# Reading a nanobody interface, one side chain at a time

Target, an FeS cluster biogenesis domain-containing protein: MTAQVFAPTIAVTMTPSAIKHVRKQLDKKPEALGIRLAIKKSGCSGFKYETQWVEESGSDDRIFHIDGVDLFVKDEHMSLVNGIEIDFVTEGVNSTFEFRNPNATAECGCGESFTVV

Starting nanobody: EVQVVESGGGLVQPGGSLRLSCAASGFTSNVIILFVAWYRQAPGNQHERVAIIKSSGSTYYRDSVKGRFTISRDNAKNTGYLQMNSLKSEDTAVYYCATSLLDLSGNYYSRLYWGQGTQVTVSS

The predicted pose of the binder on its target:
Amino acid sequence: MTAQVFAPTIAVTMTPSAIKHVRKQLDKKPEALGIRLAIKKSGCSGFKYETQWVEESGSDDRIFHIDGVDLFVKDEHMSLVNGIEIDFVTEGVNSTFEFRNPNATAECGCGESFTVV
Amino acid sequence: EVQVVESGGGLVQPGGSLRLSCAASGFTSNVIILFVAWYRQAPGNQHERVAIIKSSGSTYYRDSVKGRFTISRDNAKNTGYLQMNSLKSEDTAVYYCATSLLDLSGNYYSRLYWGQGTQVTVSS
């Protein structure tokens, strides 16, 4: 008997709400291939997540096919995003993506950046 | 190793037709073509995307080819296609396909693969 991890633990996931929102937006964006989960340096040497629409892909992209959505992540960012859940939350008239990474911690008191252990 | 190879290029007169193919090979199990994009590059120019079929099945065409080119895919044959009708001299270029392939044997993500190109020449 061997213990082989067949899933990583799924490297990146999206909630049904996020999938629905992204599909709706992609229907309006004929040139876009999908959505990128990107990392920007932010704050006190930390990072923050952002999304970008993808019109062209490179060989350094990993492409996750999630219920009809193609989610792009650069190879170099995988260690910072592994285990993340992407949600889309609506409160009243405000809607935004939320990123839930159990491996991330707030790096400084501003709350705008994170780091990964 | 998984590879993508274009074929179907050649010399054709203006007004003629060609069908380009973008075939995946080198896999040990079934693959799924998720999306296919066709690019072209003429000498001295930057490459440009002429058509894409997205994972959803939606298509997009550059204005200069709309109505003349049709992109499609056939997952049973692991092949993407570009049907090019009413060809013009300005369509002369090397055509490249880029495709996202999901290998059903083990990967839960795919990567973009590029072919090496196929020459299309439209001349009277």

The site combines target strands carrying Leu33, Arg62 to His65 and Phe72 with loops around Pro30 and Ser57. All three nanobody CDR loops and part of the framework face it. Numbering is sequential along each chain and follows no antibody scheme.

Structures and outcomes here are computed, not measured. Each trial makes one replacement in the parent, the best binder so far.

## CDR3 against the target strand

Problem: Would S110M be preferred over the parent for engaging the target?

Solution: No, the parent is predicted to bind far better. Its Ser110 pairs backbone to backbone with target Ile63, and its hydroxyl also hydrogen-bonds to that backbone. Methionine is longer and has no hydroxyl, and the variant cannot be placed reliably.

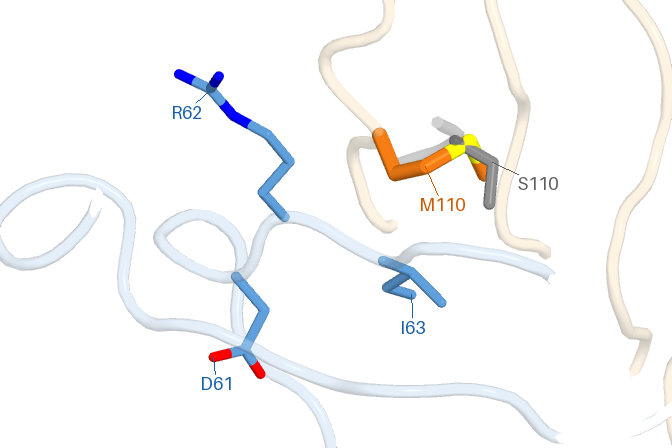
S110M near target Arg62 and Ile63, with the old side chain gray, the new one orange and target residues blue. Throughout, dashed lines are the polar contacts of just the one model drawn; the text counts only contacts that most of the models share.

Problem: Is Y109S worth synthesizing for tighter binding?

Solution: No, it is expected to bind far worse. Binder Tyr109 rests against target Arg62 and Phe64. No dependable complex emerges with serine, which is probably too small to cover them.

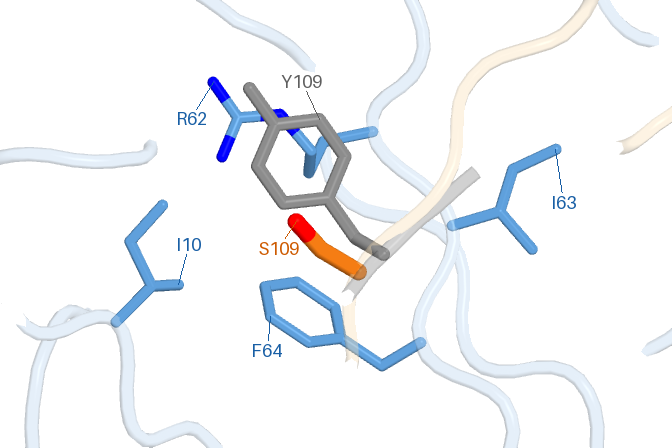
Y109S beside target Arg62, Ile63 and Phe64.

Problem: Does Y109R make this a better binder?

Solution: No, a far worse one in the prediction, with no clear binding arrangement. Arginine is long, but it lacks the ring and may repel target Arg62. Both replacements suggest that the aromatic face matters.

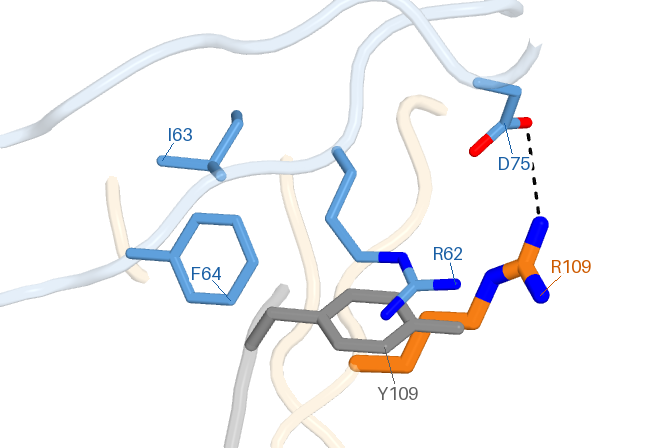
Y109R with target Arg62, Phe64 and Asp75.

Problem: After R111P, does binding go down?

Solution: Yes, predicted binding falls sharply. Binder Arg111 hydrogen-bonds to the backbones of target Ser59 and Asp61 and forms a salt bridge with Asp75. The variant's placement is uncertain, but proline's rigid ring may distort the backbone pairing next door.

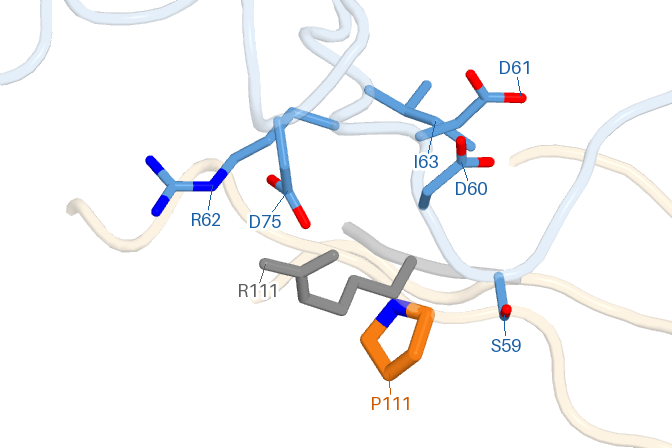
R111P among target Ser59, Asp61, Arg62 and Asp75.

## CDR2 and the target's Pro30 loop

Problem: Suppose we introduce Y60K. What happens to binding?

Solution: Modelled binding decreases greatly. Binder Tyr60 lies against target Pro30 and Glu31 and hydrogen-bonds to the latter. Lysine could complement the glutamate's charge, yet gives no trustworthy complex, suggesting that the ring's packing matters more.

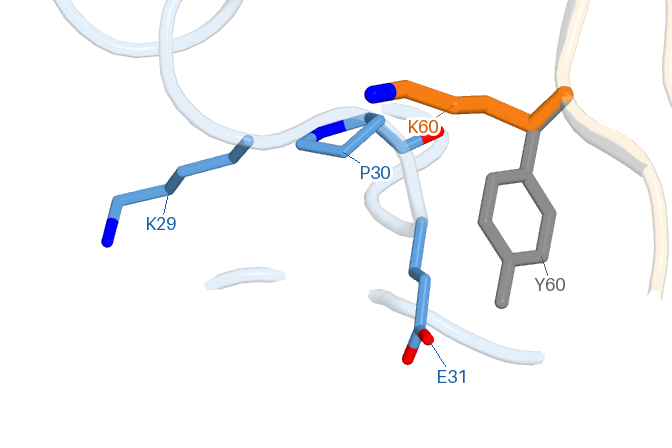
Y60K, laid onto the parent's pose, near target Pro30 and Glu31.

## Around target Ser57 and Ile63

Problem: In which direction does L112A shift affinity?

Solution: Upward; predicted affinity rises greatly, and this variant becomes the parent. In CDR3, Leu112 presses against target Ser57, whereas alanine only grazes Ser57 and Ile63.

The framework contacts change too. Binder Tyr39 gains a hydrogen bond to the target's Glu55 backbone, and binder His47 gains one to target Glu56. Binder Arg49 now leans on target Glu31 but loses its bonds to the Glu31 and Glu55 backbones, while binder Tyr60 loses its bond to Glu31. The smaller side chain plausibly lets the framework settle against the target loop.

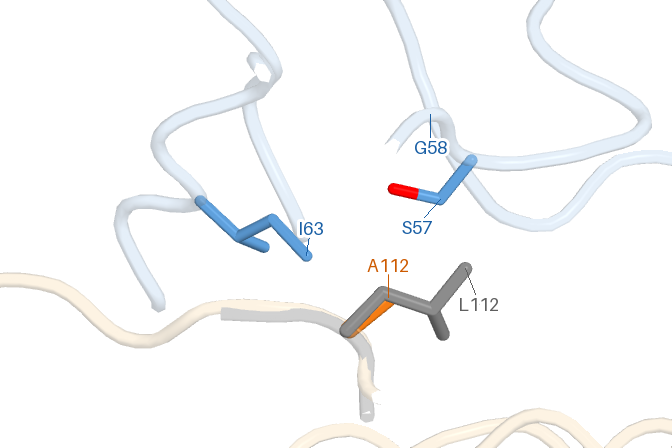
L112A beside target Ser57, Gly58 and Ile63.

Problem: Would F35S be preferred over this parent?

Solution: No, the prediction strongly favors the parent. Phe35 in CDR1 covers a hydrophobic patch of target Leu33, Ile63 and Phe72, where small, polar serine makes no lasting contact. Target Glu55 also loses its bond to binder Tyr39 and its salt bridge with binder Arg49, which bonds to its backbone instead.

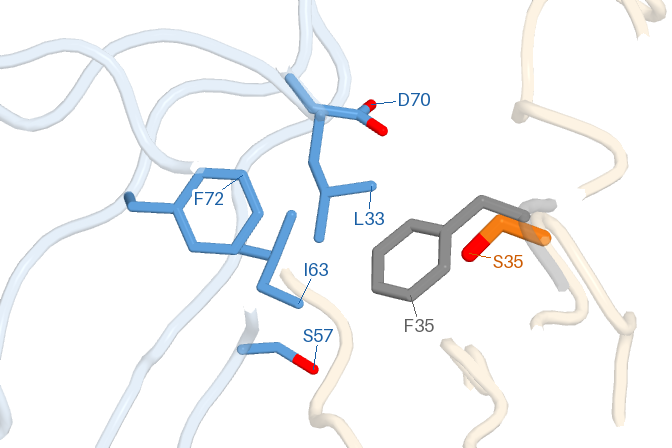
F35S facing target Leu33, Ile63 and Phe72.

Problem: If the goal is tighter binding, is S110E worth making?

Solution: No, computed binding is far worse. The parent's Ser110 still pairs with the backbone of target Ile63, while the variant has no reliable placement. Such closely spaced backbones may leave little room for glutamate.

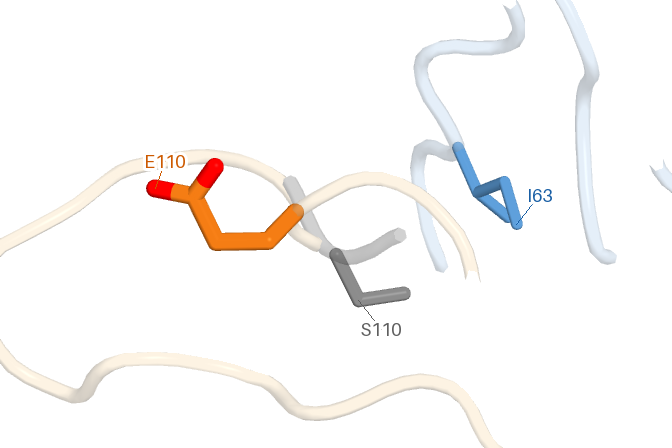
S110E next to target Ile63.

Problem: Does S100T improve the binder?

Solution: No, it is predicted to be far worse. Ser100 in CDR3 only brushes target Ile63, yet one added methyl group leaves the complex uncertain. That light contact does not explain so large an effect.

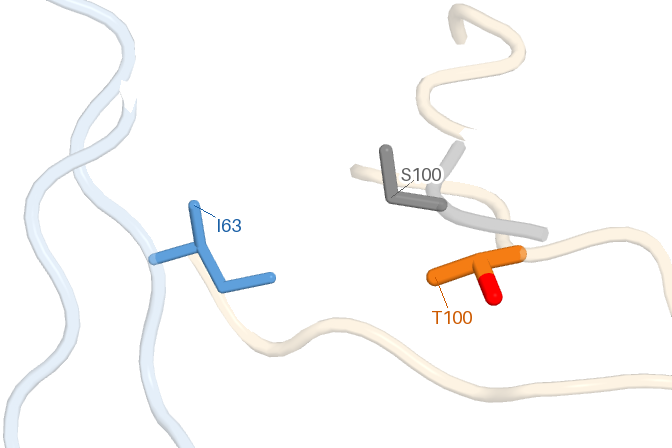
S100T near target Ile63.

Problem: Does binding drop after A112H?

Solution: Yes, modelled binding drops steeply. Histidine turns alanine's light touch on target Ser57 into packing and a hydrogen bond. However, target Glu55 loses its bond to binder Tyr39 and its salt bridge with binder Arg49, which returns to its earlier backbone bonds. As with leucine, bulk here seems to unseat the framework.

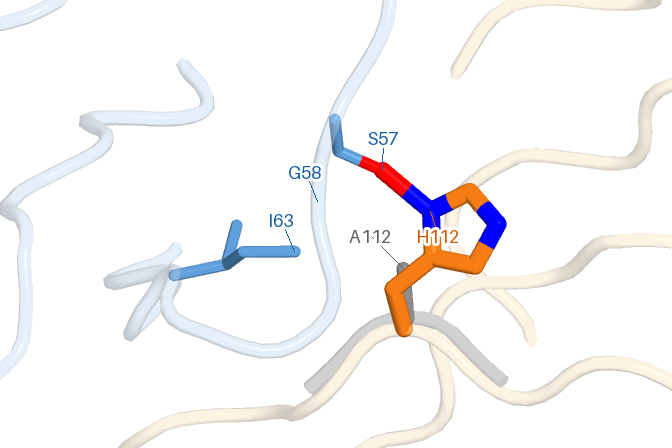
A112H with target Ser57, Gly58 and Ile63.

Problem: What happens to binding if we introduce S100W?

Solution: It is expected to decrease greatly. Tryptophan reaches further than serine, contacting target Ser57 and Ile63 and hydrogen-bonding to Ser57, but the nanobody shifts. Despite some gains elsewhere, binder Tyr39 and His47 lose their bonds to target Glu55 and Glu56, apparently a poor trade.

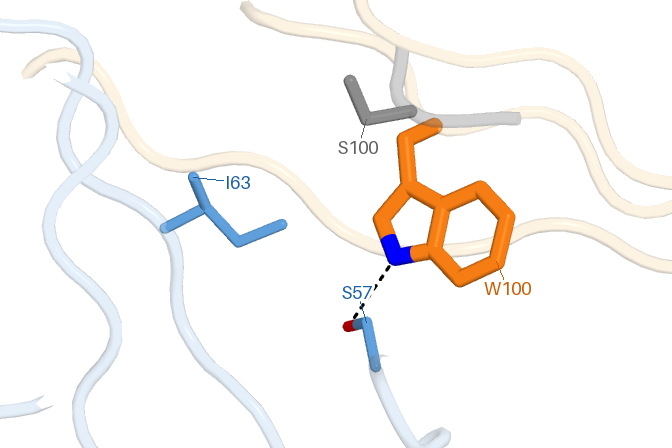
S100W beside target Ser57 and Ile63.

Problem: Which way does S100Y move affinity?

Solution: Downward; predicted affinity falls a long way, and no credible arrangement emerges. With threonine, tryptophan and tyrosine all faring badly, serine's light contact with target Ile63 probably does not signal usable space.

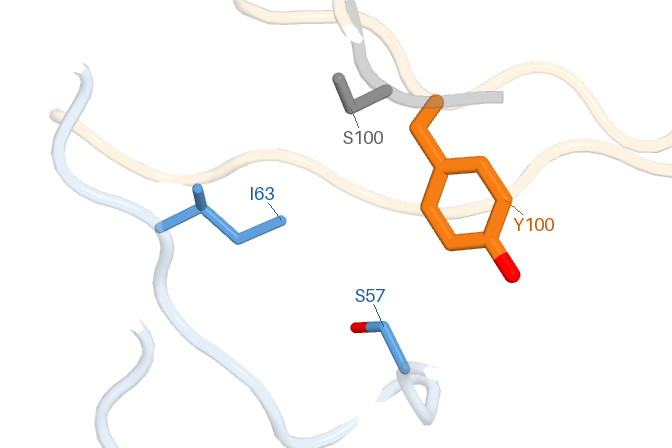
S100Y near target Ser57 and Ile63.

## Along target Arg62 to His65

Problem: Would R111H be preferred over the parent?

Solution: Yes, it is predicted to bind better, and it becomes the parent, retaining L112A. Binder Arg111 bonds to target Ser59, Asp61 and Asp75, but sits close to the positive charge of target Arg62. Histidine gives up those bonds and rests against Arg62. Being mostly neutral, it probably relieves repulsion without constraining the backbone as proline does.

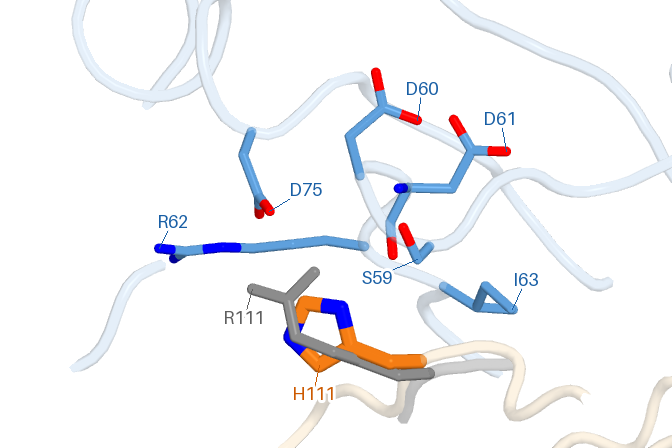
R111H among target Ser59, Asp61, Arg62 and Asp75.

Problem: Is S55V worth synthesizing for higher affinity?

Solution: No, it is expected to bind worse. Ser55 in CDR2 skims target His65, and valine makes fuller contact there. The contacts do not explain the decline, though losing a hydroxyl may contribute.

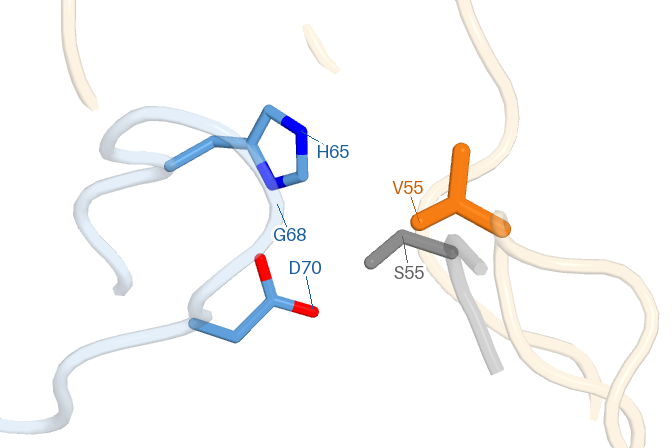
S55V with target His65, Gly68 and Asp70.

Problem: Does S110F make a better binder?

Solution: No, the computed result is far worse. Phenylalanine keeps the backbone pairing with target Ile63 and adds packing against it, so no lost contact accounts for this. Together with methionine and glutamate, it suggests that this position needs serine's small size or its hydroxyl.

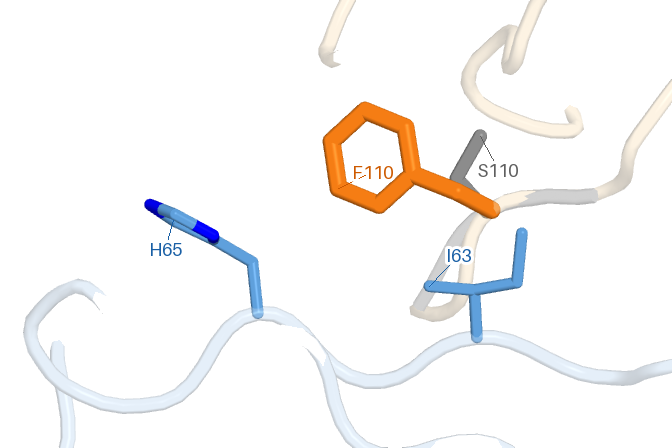
S110F beside target Ile63 and His65.

Problem: Does L102Q lower binding?

Solution: Yes, predicted binding goes down. At this CDR3 position, leucine and glutamine both scarcely reach target His65. Binder Lys54 gains contact with target Pro30, while binder His111 loses its packing against target Arg62, hinting at an indirect effect through CDR3's shape.

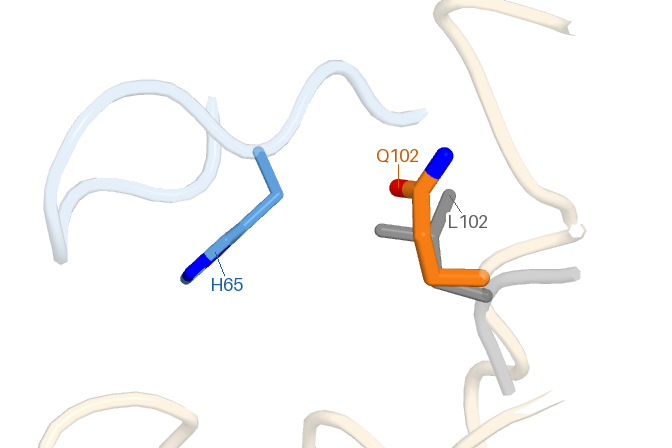
L102Q near target His65.

## The whole interface

The best design carries L112A and R111H. Its interface is confidently modelled, and it is predicted to bind far better than the start.

Final sequence: EVQVVESGGGLVQPGGSLRLSCAASGFTSNVIILFVAWYRQAPGNQHERVAIIKSSGSTYYRDSVKGRFTISRDNAKNTGYLQMNSLKSEDTAVYYCATSLLDLSGNYYSHAYWGQGTQVTVSS

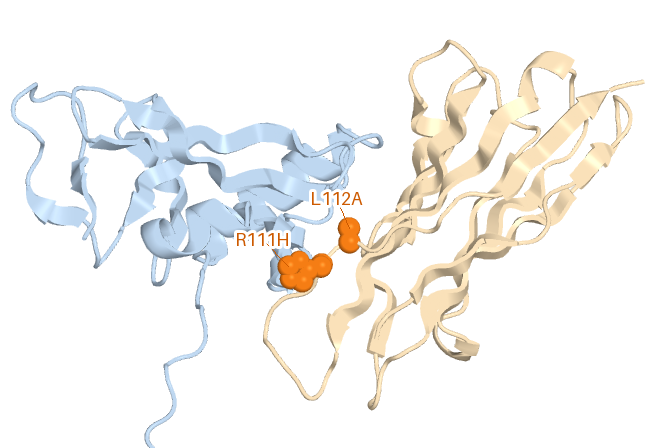
The final complex, with the target pale blue, the binder pale orange, and the L112A and R111H side chains as orange spheres.

The predictions favor aromatic residues at three binder positions: Phe35 over target Leu33, Ile63 and Phe72; Tyr60 against target Pro30 and Glu31; and Tyr109 against target Arg62 and Phe64. The small or positively charged replacements tried there all fare badly.

In CDR3 they favor serine at 100 and at 110, where the backbone pairs with target Ile63, and leucine over glutamine at 102. Alanine suits 112, apparently letting framework Tyr39, His47 and Arg49 engage the target's Glu55 and Glu56. Histidine suits 111 better than a positive charge beside target Arg62.

They argue against proline at binder position 111, valine at 55, and added bulk at 100, 110 or 112, even when the larger side chain makes more contact with the target.